The site on this target, a RelE/StbE-family mRNA interferase toxin from Bifidobacterium, posed a problem of mixed chemistry. Acidic and basic side chains lay among greasy ones on a surface built from helices and a stretch of strand, so a binder had to cover nonpolar patches while accommodating charges of both signs. The binder here was a 122-residue nanobody, numbered sequentially along its chain, as was the target.

Target: MGRMNLEVRASDEYLLDYRRLVRKHRDTAREIRRIVEEELSETGHVGDDLHPHVLGNSGGVYNGCMEFHAPGNDDVLVLYSPARPHRMVRLRRICTHAELSSGVFEREWPDD

Starting nanobody: QVQLQESGGGLVQAGGSLRLSCAASGRGFSDYSFGWFRQAPGKEREFVAAVSFSGGITYNADSVKGRFTISRDNAKNTVSLQMNSLKPEDTAVYYCAAADGITGRSKFYDYWGQGTQVTVSS

Computed backbone of the complex, before any changes:
């Protein structure tokens, strides 16, 4: 809707996740950064076509985070904390469903 | 791989302004976020400012907020740091650096320039 002056901060885990993703799925990683910079940072939301939703009982330590799937790759999940009274989006992780389920996040992008 | 070369450093009086430039060569300029760091004698290297891949997200260290502005020019493959209202405490070697995401954490920056000296006289 309208533009917001949102801060965007990435966790160390997110930055490592991005690095391992871009090495294996460069186009997917580029789409994620476009979404973060053009949608999430400007409005606090991502497009409905990305089916953003709150992780419920299956997110482990990430329950309560927002999640969307990267375009064109259903097993690339982007987790973030939404902008609340703080006007800050916290980028938490980029991972697979298997990693989110197990709570084990590998150094290299998994070969499923 | 990107190679970085800073320029624009020098001697300036307190209250003055200076503009640093960082020329990037090699591949993939648009695939990096950039930051400026500085290190004064006897002190640890500190974060100054960062700019995202598109230039749409920036942020500054508290010590330079309102005085320094980072920007990037994707057509010229350059990153700039406009420094206004300079203080003697800003005296340092300034480094341009590249990372795979916007961050103030130096450990995530893989490519570094050689640095340019900024000296602010009282």
């Amino acid at each position: 809707m309208g533009r917001m002056n949102l801060e965007v901060r990435a966790s160390d885990e997110y930055l490592l996740d991005y690095r391992r993703l871009v090495r294996k799925h460069r186009d997917t990683a580029r789409e994620i950064r476009r979404i973060v910079e053009e949608e999430l940072s400007e409005t606090g939301h991502v497009g409905d076509d990305l089916h953003p939703h709150v992780l419920g009982n299956s997110g482990g330590v990430y329950n309560g985070c927002m999640e969307f799937h990267a375009p064109g790759n259903d097993d690339v999940l982007v987790l973030y904390s939404p902008a609340r009274p703080h006007r800050m989006v916290r980028l938490r992780r980029i991972c697979t469903h298997a990693e989110l389920s197990s709570g084990v996040f590998e150094r290299e992008w998994p070969d499923d | 791989q990107v190679q970085l070369q800073e320029s624009g450093g020098g001697l300036v009086q307190a209250g003055g302004s200076l503009r640093l430039s960082c020329a990037a060569s090699g591949r993939g300029f648009s695939d990096y976020s950039f930051g400026w760091f500085r290190q004064a004698p006897g002190k640890e290297r500190e974060f100054v400012a960062a700019v995202s891949f598109s230039g749409g997200i920036t942020y500054n260290a508290d010590s330079v907020k309102g005085r320094f502005t980072i920007s990037r020019d994707n057509a010229k493959n350059t990153v700039s740091l406009q420094m206004n209202s300079l203080k003697p405490e800003d005296t340092a070697v300034y480094y341009c650096a590249a990372a795979d995401g916007i961050t103030g954490r130096s450990k995530f920056y893989d490519y570094w320039g050689q640095g340019t000296q900024v000296t602010v006289s009282s």

All structures and outcomes below came from structural modelling and remain plausible predictions, untested by experiment. In the starting model, the nanobody's CDR1 faced the target's R26, R30 and R33, CDR2 gathered around the target's E37, and CDR3 lay along the helix running from D12 to R19.

## Step 1: I57A

Predicted affinity fell sharply with I57A in CDR2. The isoleucine had rested against the target's V8, E37 and S41, whereas alanine only grazed V8 and S41. The nanobody's F53 also lost contact with target Y18. The branched side chain probably filled space that a methyl group could not.

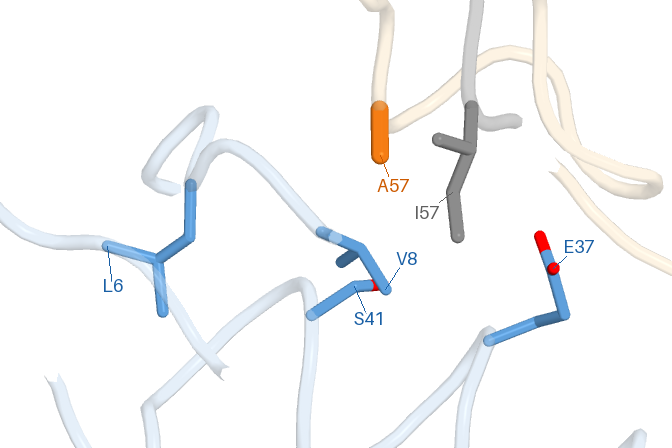
I57A near target L6, V8, E37 and S41, with the old side chain in gray, the new one in orange and target residues in blue. These views use one predicted model apiece and draw its polar contacts as dashes; some don't hold up in repeat predictions, and the text doesn't count them.

## Step 2: S33A

The CDR1 change S33A left predicted affinity essentially unchanged. Neither side chain made lasting contact with the target, so the hydroxyl apparently contributed little. The starting design remained the best design so far.

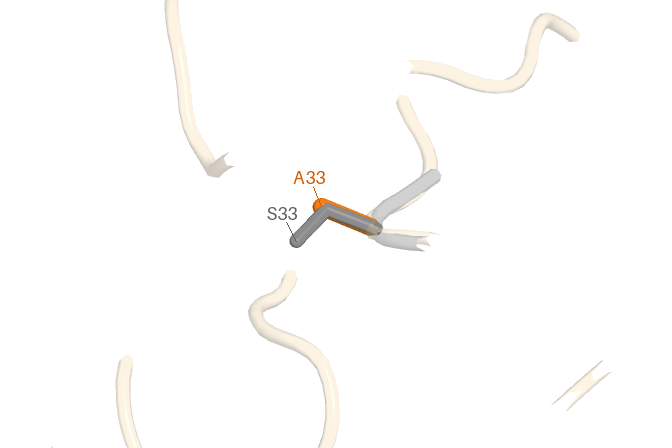
S33A, with no target residue close enough to be drawn.

## Step 3: R105G

R105G, in CDR3, brought a steep fall in predicted affinity. Arginine had formed a salt bridge with the target's D12, and glycine offered nothing in its place. Losing that charge pair was the likely cause, although glycine may also have loosened the loop.

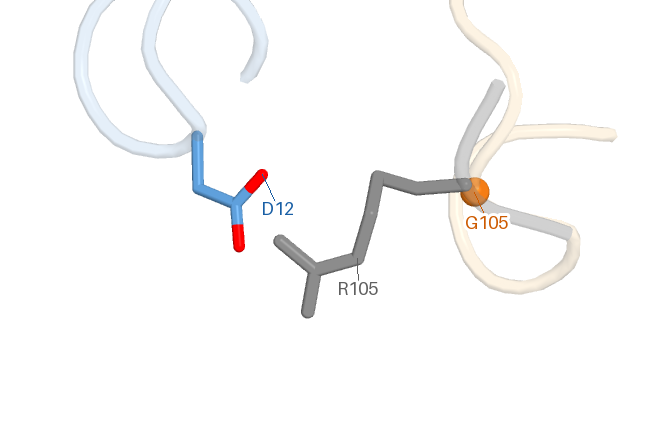
R105G beside target D12.

## Step 4: S54G

With S54G in CDR2, predicted affinity fell. Serine had hydrogen-bonded to the target's E37 through both backbone and side chain, and glycine kept only the backbone bond. A carboxylate can accept several hydrogen bonds, and the one from this hydroxyl seemed to count.

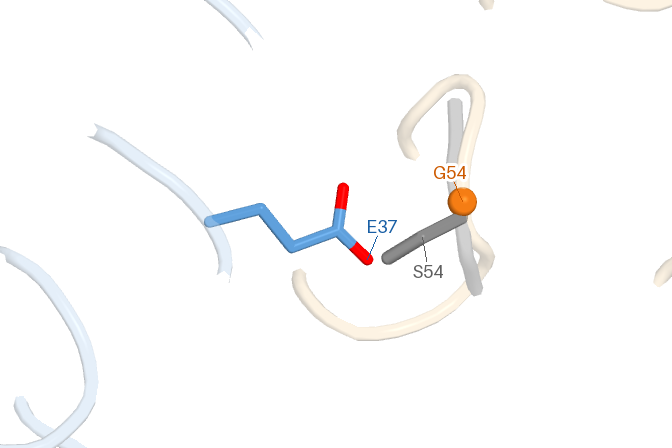
S54G beside target E37.

## Step 5: Y59A

Trimming CDR2 with Y59A lowered predicted affinity. The tyrosine had lain against the target's R9, while alanine had no steady partner. An aromatic ring makes a good surface for arginine's long side chain, which may explain the cost of removing it.

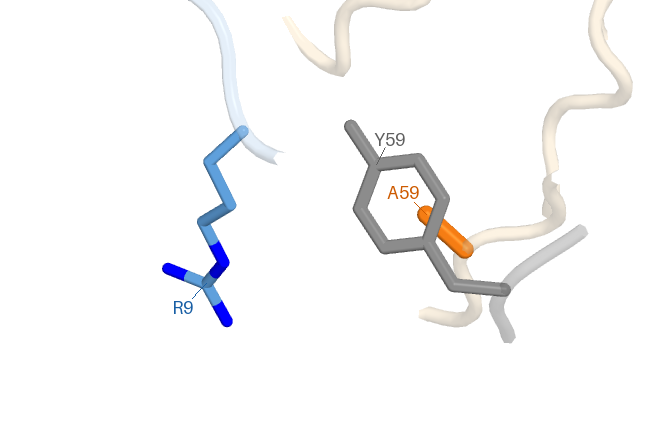
Y59A beside target R9.

## Step 6: S54Y/R105H

Predicted affinity held about level with S54Y/R105H. Y54 gave up serine's side-chain bond to target E37 but kept the backbone bond, lay against R33 and E37, and hydrogen-bonded to R33. H105 replaced the salt bridge to target D12 with a hydrogen bond. Around target E37, the nanobody's S52 and G56 gained contacts while F53 lost its packing. Both changes may have been harmless, or one may have offset the other; neither was kept.

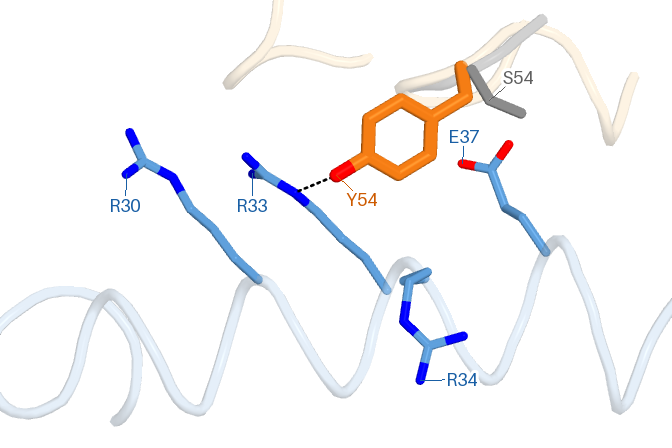
S54Y with target R30, R33, R34 and E37.

## Step 7: D100L

D100L in CDR3 raised predicted affinity. Aspartate had touched the target's Y18 and formed a salt bridge with R19, whereas leucine packed against both. The nanobody's D110 already paired with R19, so a second acid may have been worth less than nonpolar cover for the ring and the arginine's hydrocarbon stem. This became the best design so far.

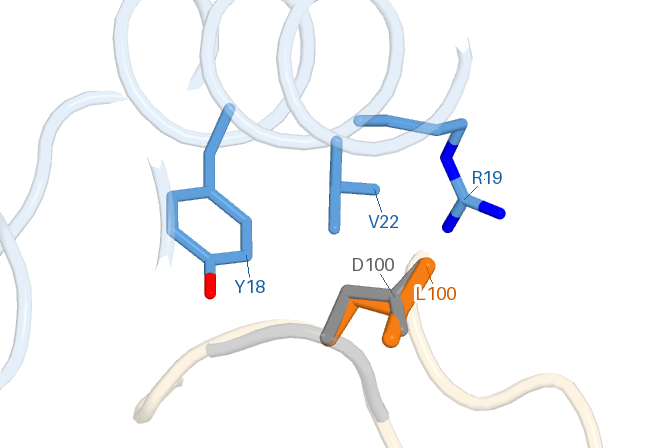
D100L with target Y18, R19 and V22.

## Step 8: R105K

Made on the L100 design, R105K produced no real shift in predicted affinity. Lysine preserved the salt bridge to the target's D12 and also packed against it, while the backbone of the nanobody's S30 gained a hydrogen bond to target R33. Either long, basic side chain seemed to serve, and arginine stayed.

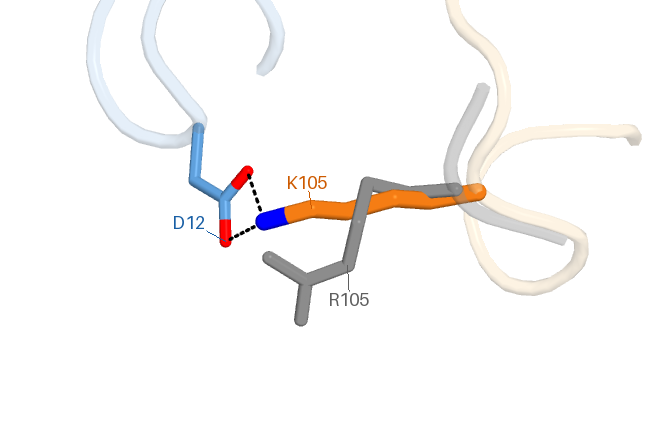
R105K beside target D12.

## Step 9: D31F/T103S

Predicted affinity dropped steeply for D31F/T103S. In CDR1, D31 had paired with the target's R26, R30 and R33, and in CDR3, T103 had touched target L15. The variant could not be placed reliably on the target, leaving its contacts unknown. Removing an acid from an arginine cluster was a plausible cause, but the loss of threonine's methyl group could also have mattered.

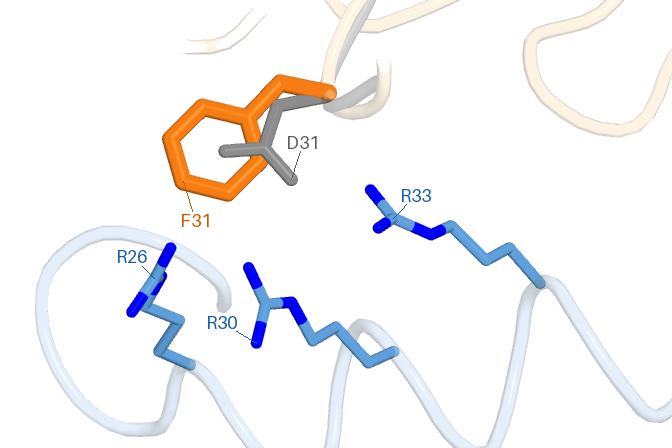
D31F laid onto the earlier design's pose, with target R26, R30 and R33.

## Step 10: G56A/G104D

With G56A/G104D, predicted affinity rose. In CDR2, alanine packed against the target's E37, which glycine had only brushed. In CDR3, aspartate formed a salt bridge to target R9 from a previously idle position. The nanobody's Y59 gained a hydrogen bond to the backbone of target V8, and I57 lost contact with E37. The added packing and the charge pair could each have helped, and both changes were carried forward in the new best design so far.

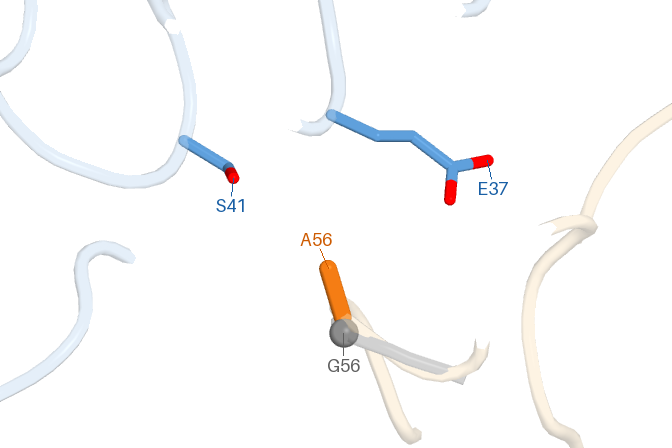
G56A with target E37 and S41.

## Step 11: D31E

Lengthening the CDR1 acid with D31E made little difference to predicted affinity. Glutamate formed the same salt bridges to the target's R30 and R33 that aspartate made in this design. The flexible arginines apparently accommodated either length, and D31 was retained.

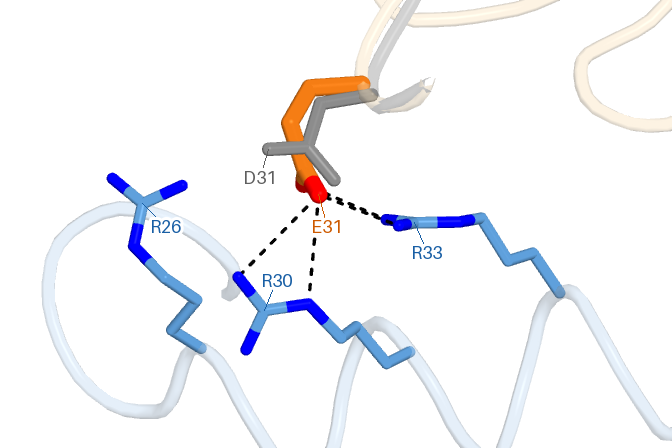
D31E with target R26, R30 and R33.

## Step 12: F53Q/R105K

F53Q/R105K caused a large fall in predicted affinity. In CDR2, phenylalanine had packed against the target's Y18, R33 and E37; glutamine kept only the R33 contact and the backbone hydrogen bond to E37. The nanobody's L100 also came away from target R19. K105 still paired with target D12 and had been neutral alone in step 8, so the missing aromatic ring was the likelier cause.

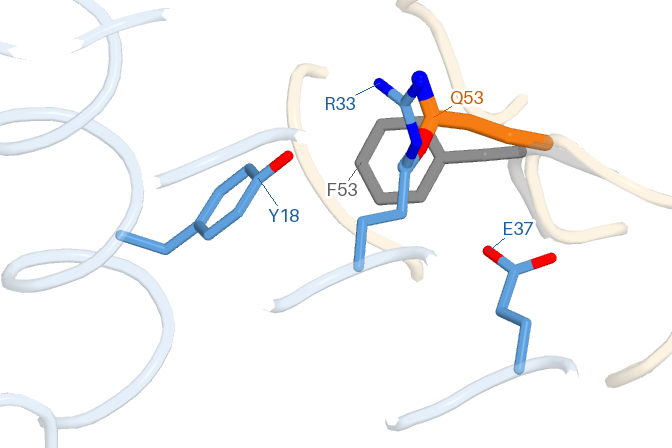
F53Q with target Y18, R33 and E37.

## Step 13: D31Q/F53E

Predicted affinity also fell sharply with D31Q/F53E. Q31 lost the salt bridges to the target's R30 and R33 and scarcely reached R33. E53 still lay against R33, but gave up the ring's other contacts and put a negative charge near target E37. The nanobody's L100 again left target R19. Lost attraction, lost packing and new repulsion probably combined, in unknown shares.

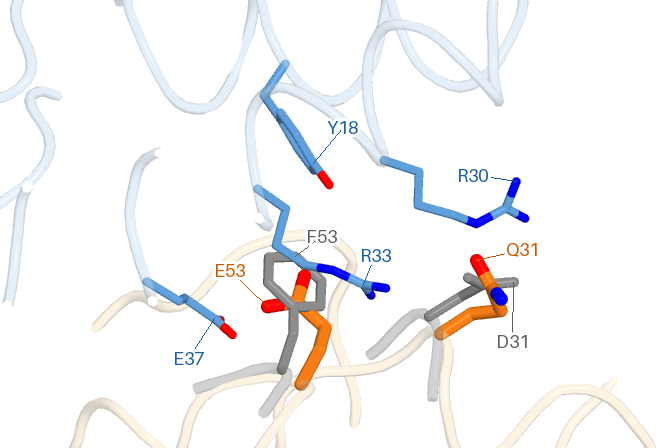
F53E and D31Q with target Y18, R30, R33 and E37.

## Step 14: S54G/L100Y

Under S54G/L100Y, predicted affinity declined. G54 again lacked the side-chain bond to the target's E37, and Y100 touched target Y18, whereas leucine in this design touched R19. The nanobody's F53 lost its contact with Y18 and its backbone bond to E37, while D31 gained bonds to target R26 and R33, and G55 one to E37. Since S54G had been costly alone, the effect of tyrosine remained unclear.

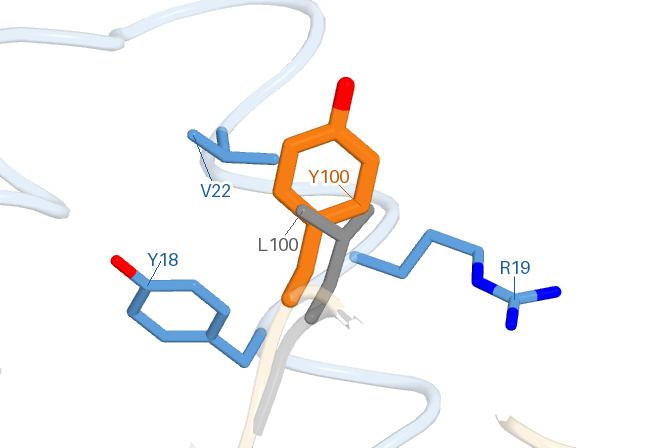
L100Y with target Y18, R19 and V22.

## Step 15: S54V/D104Y

S54V/D104Y reduced predicted affinity. Valine kept the backbone bond to the target's E37 and packed against it, but had no hydroxyl to donate. Y104 lost the salt bridge to target R9 and found no replacement. A new backbone bond from the nanobody's A56 to E37 apparently did not compensate, though the two losses could not be separated.

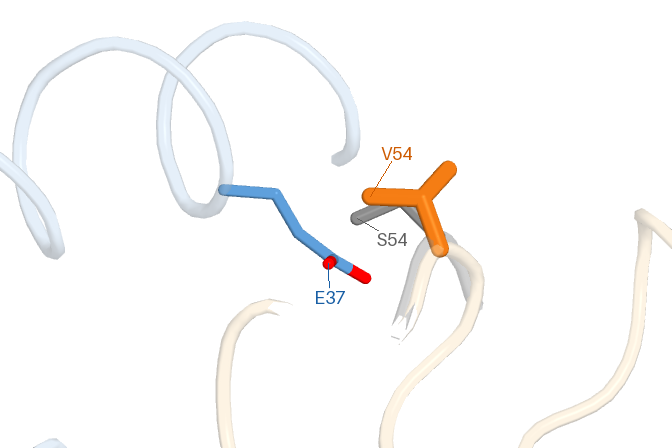
S54V beside target E37.

## Step 16: S52R/T103R

Predicted affinity plunged with S52R/T103R. In CDR2, S52 had hydrogen-bonded to the target's E37, while T103 had rested on target L15. The model found no dependable pose for the variant. Two long, charged side chains may have crowded places suited to small residues, but neither could be blamed individually.

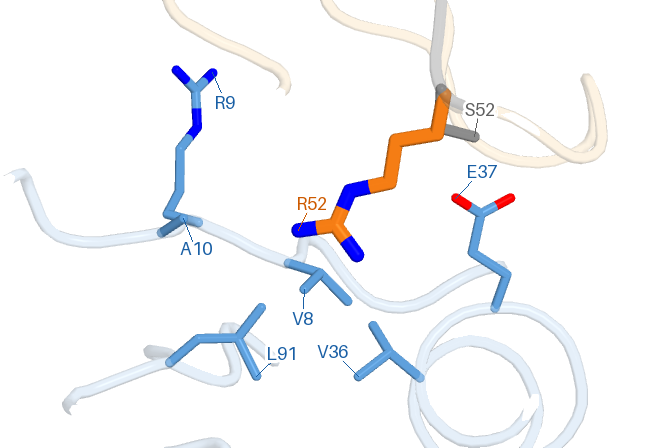
S52R laid onto the earlier design's pose, with target V8, R9, A10, V36, E37 and L91.

## Step 17: Y59E/F108N

For Y59E/F108N, the fall in predicted affinity was large. Y59 had covered the target's V8 and R9 and bonded to the V8 backbone. F108, in CDR3, had spanned target D12, L15 and L16, with a backbone hydrogen bond to R19. The variant's placement was too uncertain to read contacts from, but replacing both rings with smaller polar groups presumably removed much of the packing.

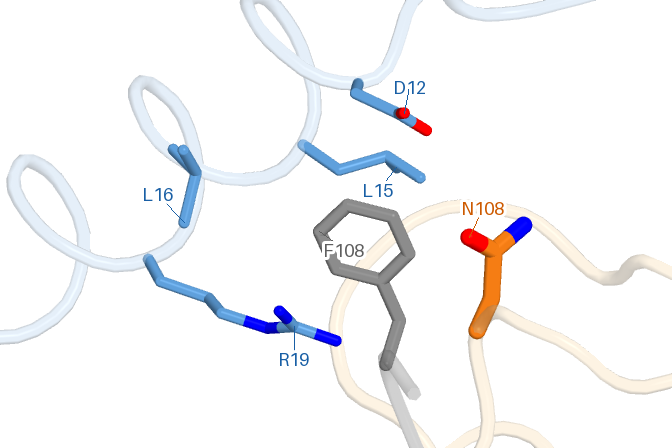
F108N with target D12, L15, L16 and R19.

## Step 18: G101S

G101S in CDR3 lowered predicted affinity. Glycine had just brushed the target's L15, and serine made only faint contact with L15 and Y18. The nanobody's F53 lost its packing on Y18, while the D31 backbone gained a bond to target R33. These contacts did not clearly explain the fall; the loop may have needed glycine's small size or backbone freedom.

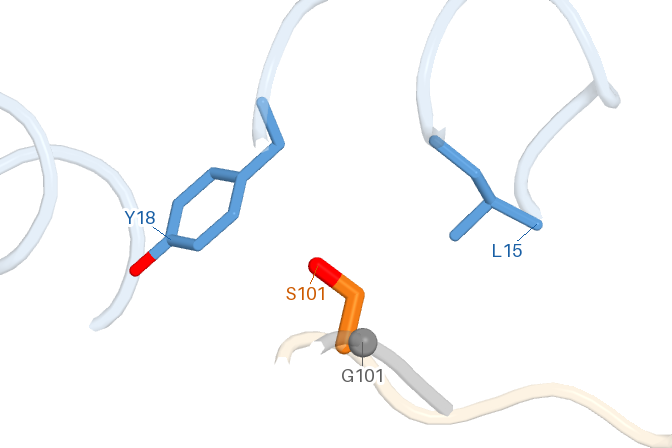
G101S with target L15 and Y18.

## The final design and the target's preferences

The best design overall came from step 10 and carried G56A/D100L/G104D. Its predicted affinity was far above that of the start, and its interface was modelled with confidence.

Final nanobody: QVQLQESGGGLVQAGGSLRLSCAASGRGFSDYSFGWFRQAPGKEREFVAAVSFSGAITYNADSVKGRFTISRDNAKNTVSLQMNSLKPEDTAVYYCAAALGITDRSKFYDYWGQGTQVTVSS

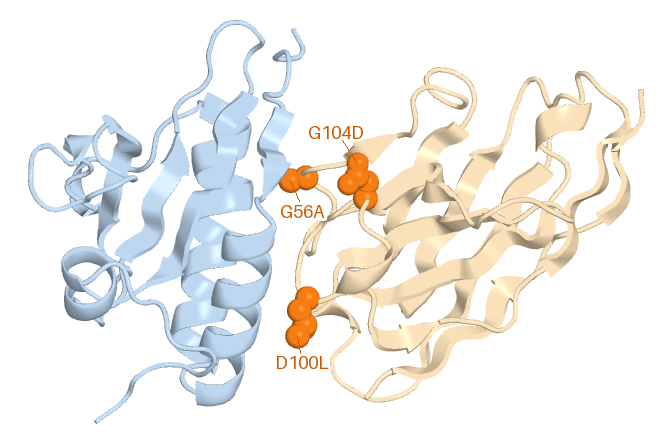
The whole final complex, with the target in pale blue, the nanobody in pale orange and side chains that differ from the start as orange spheres.

The predictions favored nonpolar bulk at several nanobody positions: isoleucine at 57 against target V8 and S41, tyrosine at 59 over V8 and R9, and leucine in preference to aspartate at 100, beside R19. The rings of F53, between target Y18, R33 and E37, and F108, over L15 and L16, also appeared important, though they were only replaced in paired changes.

Around that packing, the models favored complementary polar groups. Either acid at 31 suited target R30 and R33, and arginine or lysine at 105 suited D12, with histidine tolerated alongside Y54. Target E37 received hydrogen bonds from S52 and S54, and A56 and D104 were favored as a pair, meeting E37 and R9. The nanobody's K107 and D110 paired with target D12 and R19 but were never varied.

The predictions argued against stripping the side chains at 54, 57, 59 or 105, and against serine at 101. With less certainty about individual causes, they also disfavored removing the acid at 31, replacing the interface rings with polar residues, placing an acid near target E37, and putting arginines at 52 and 103.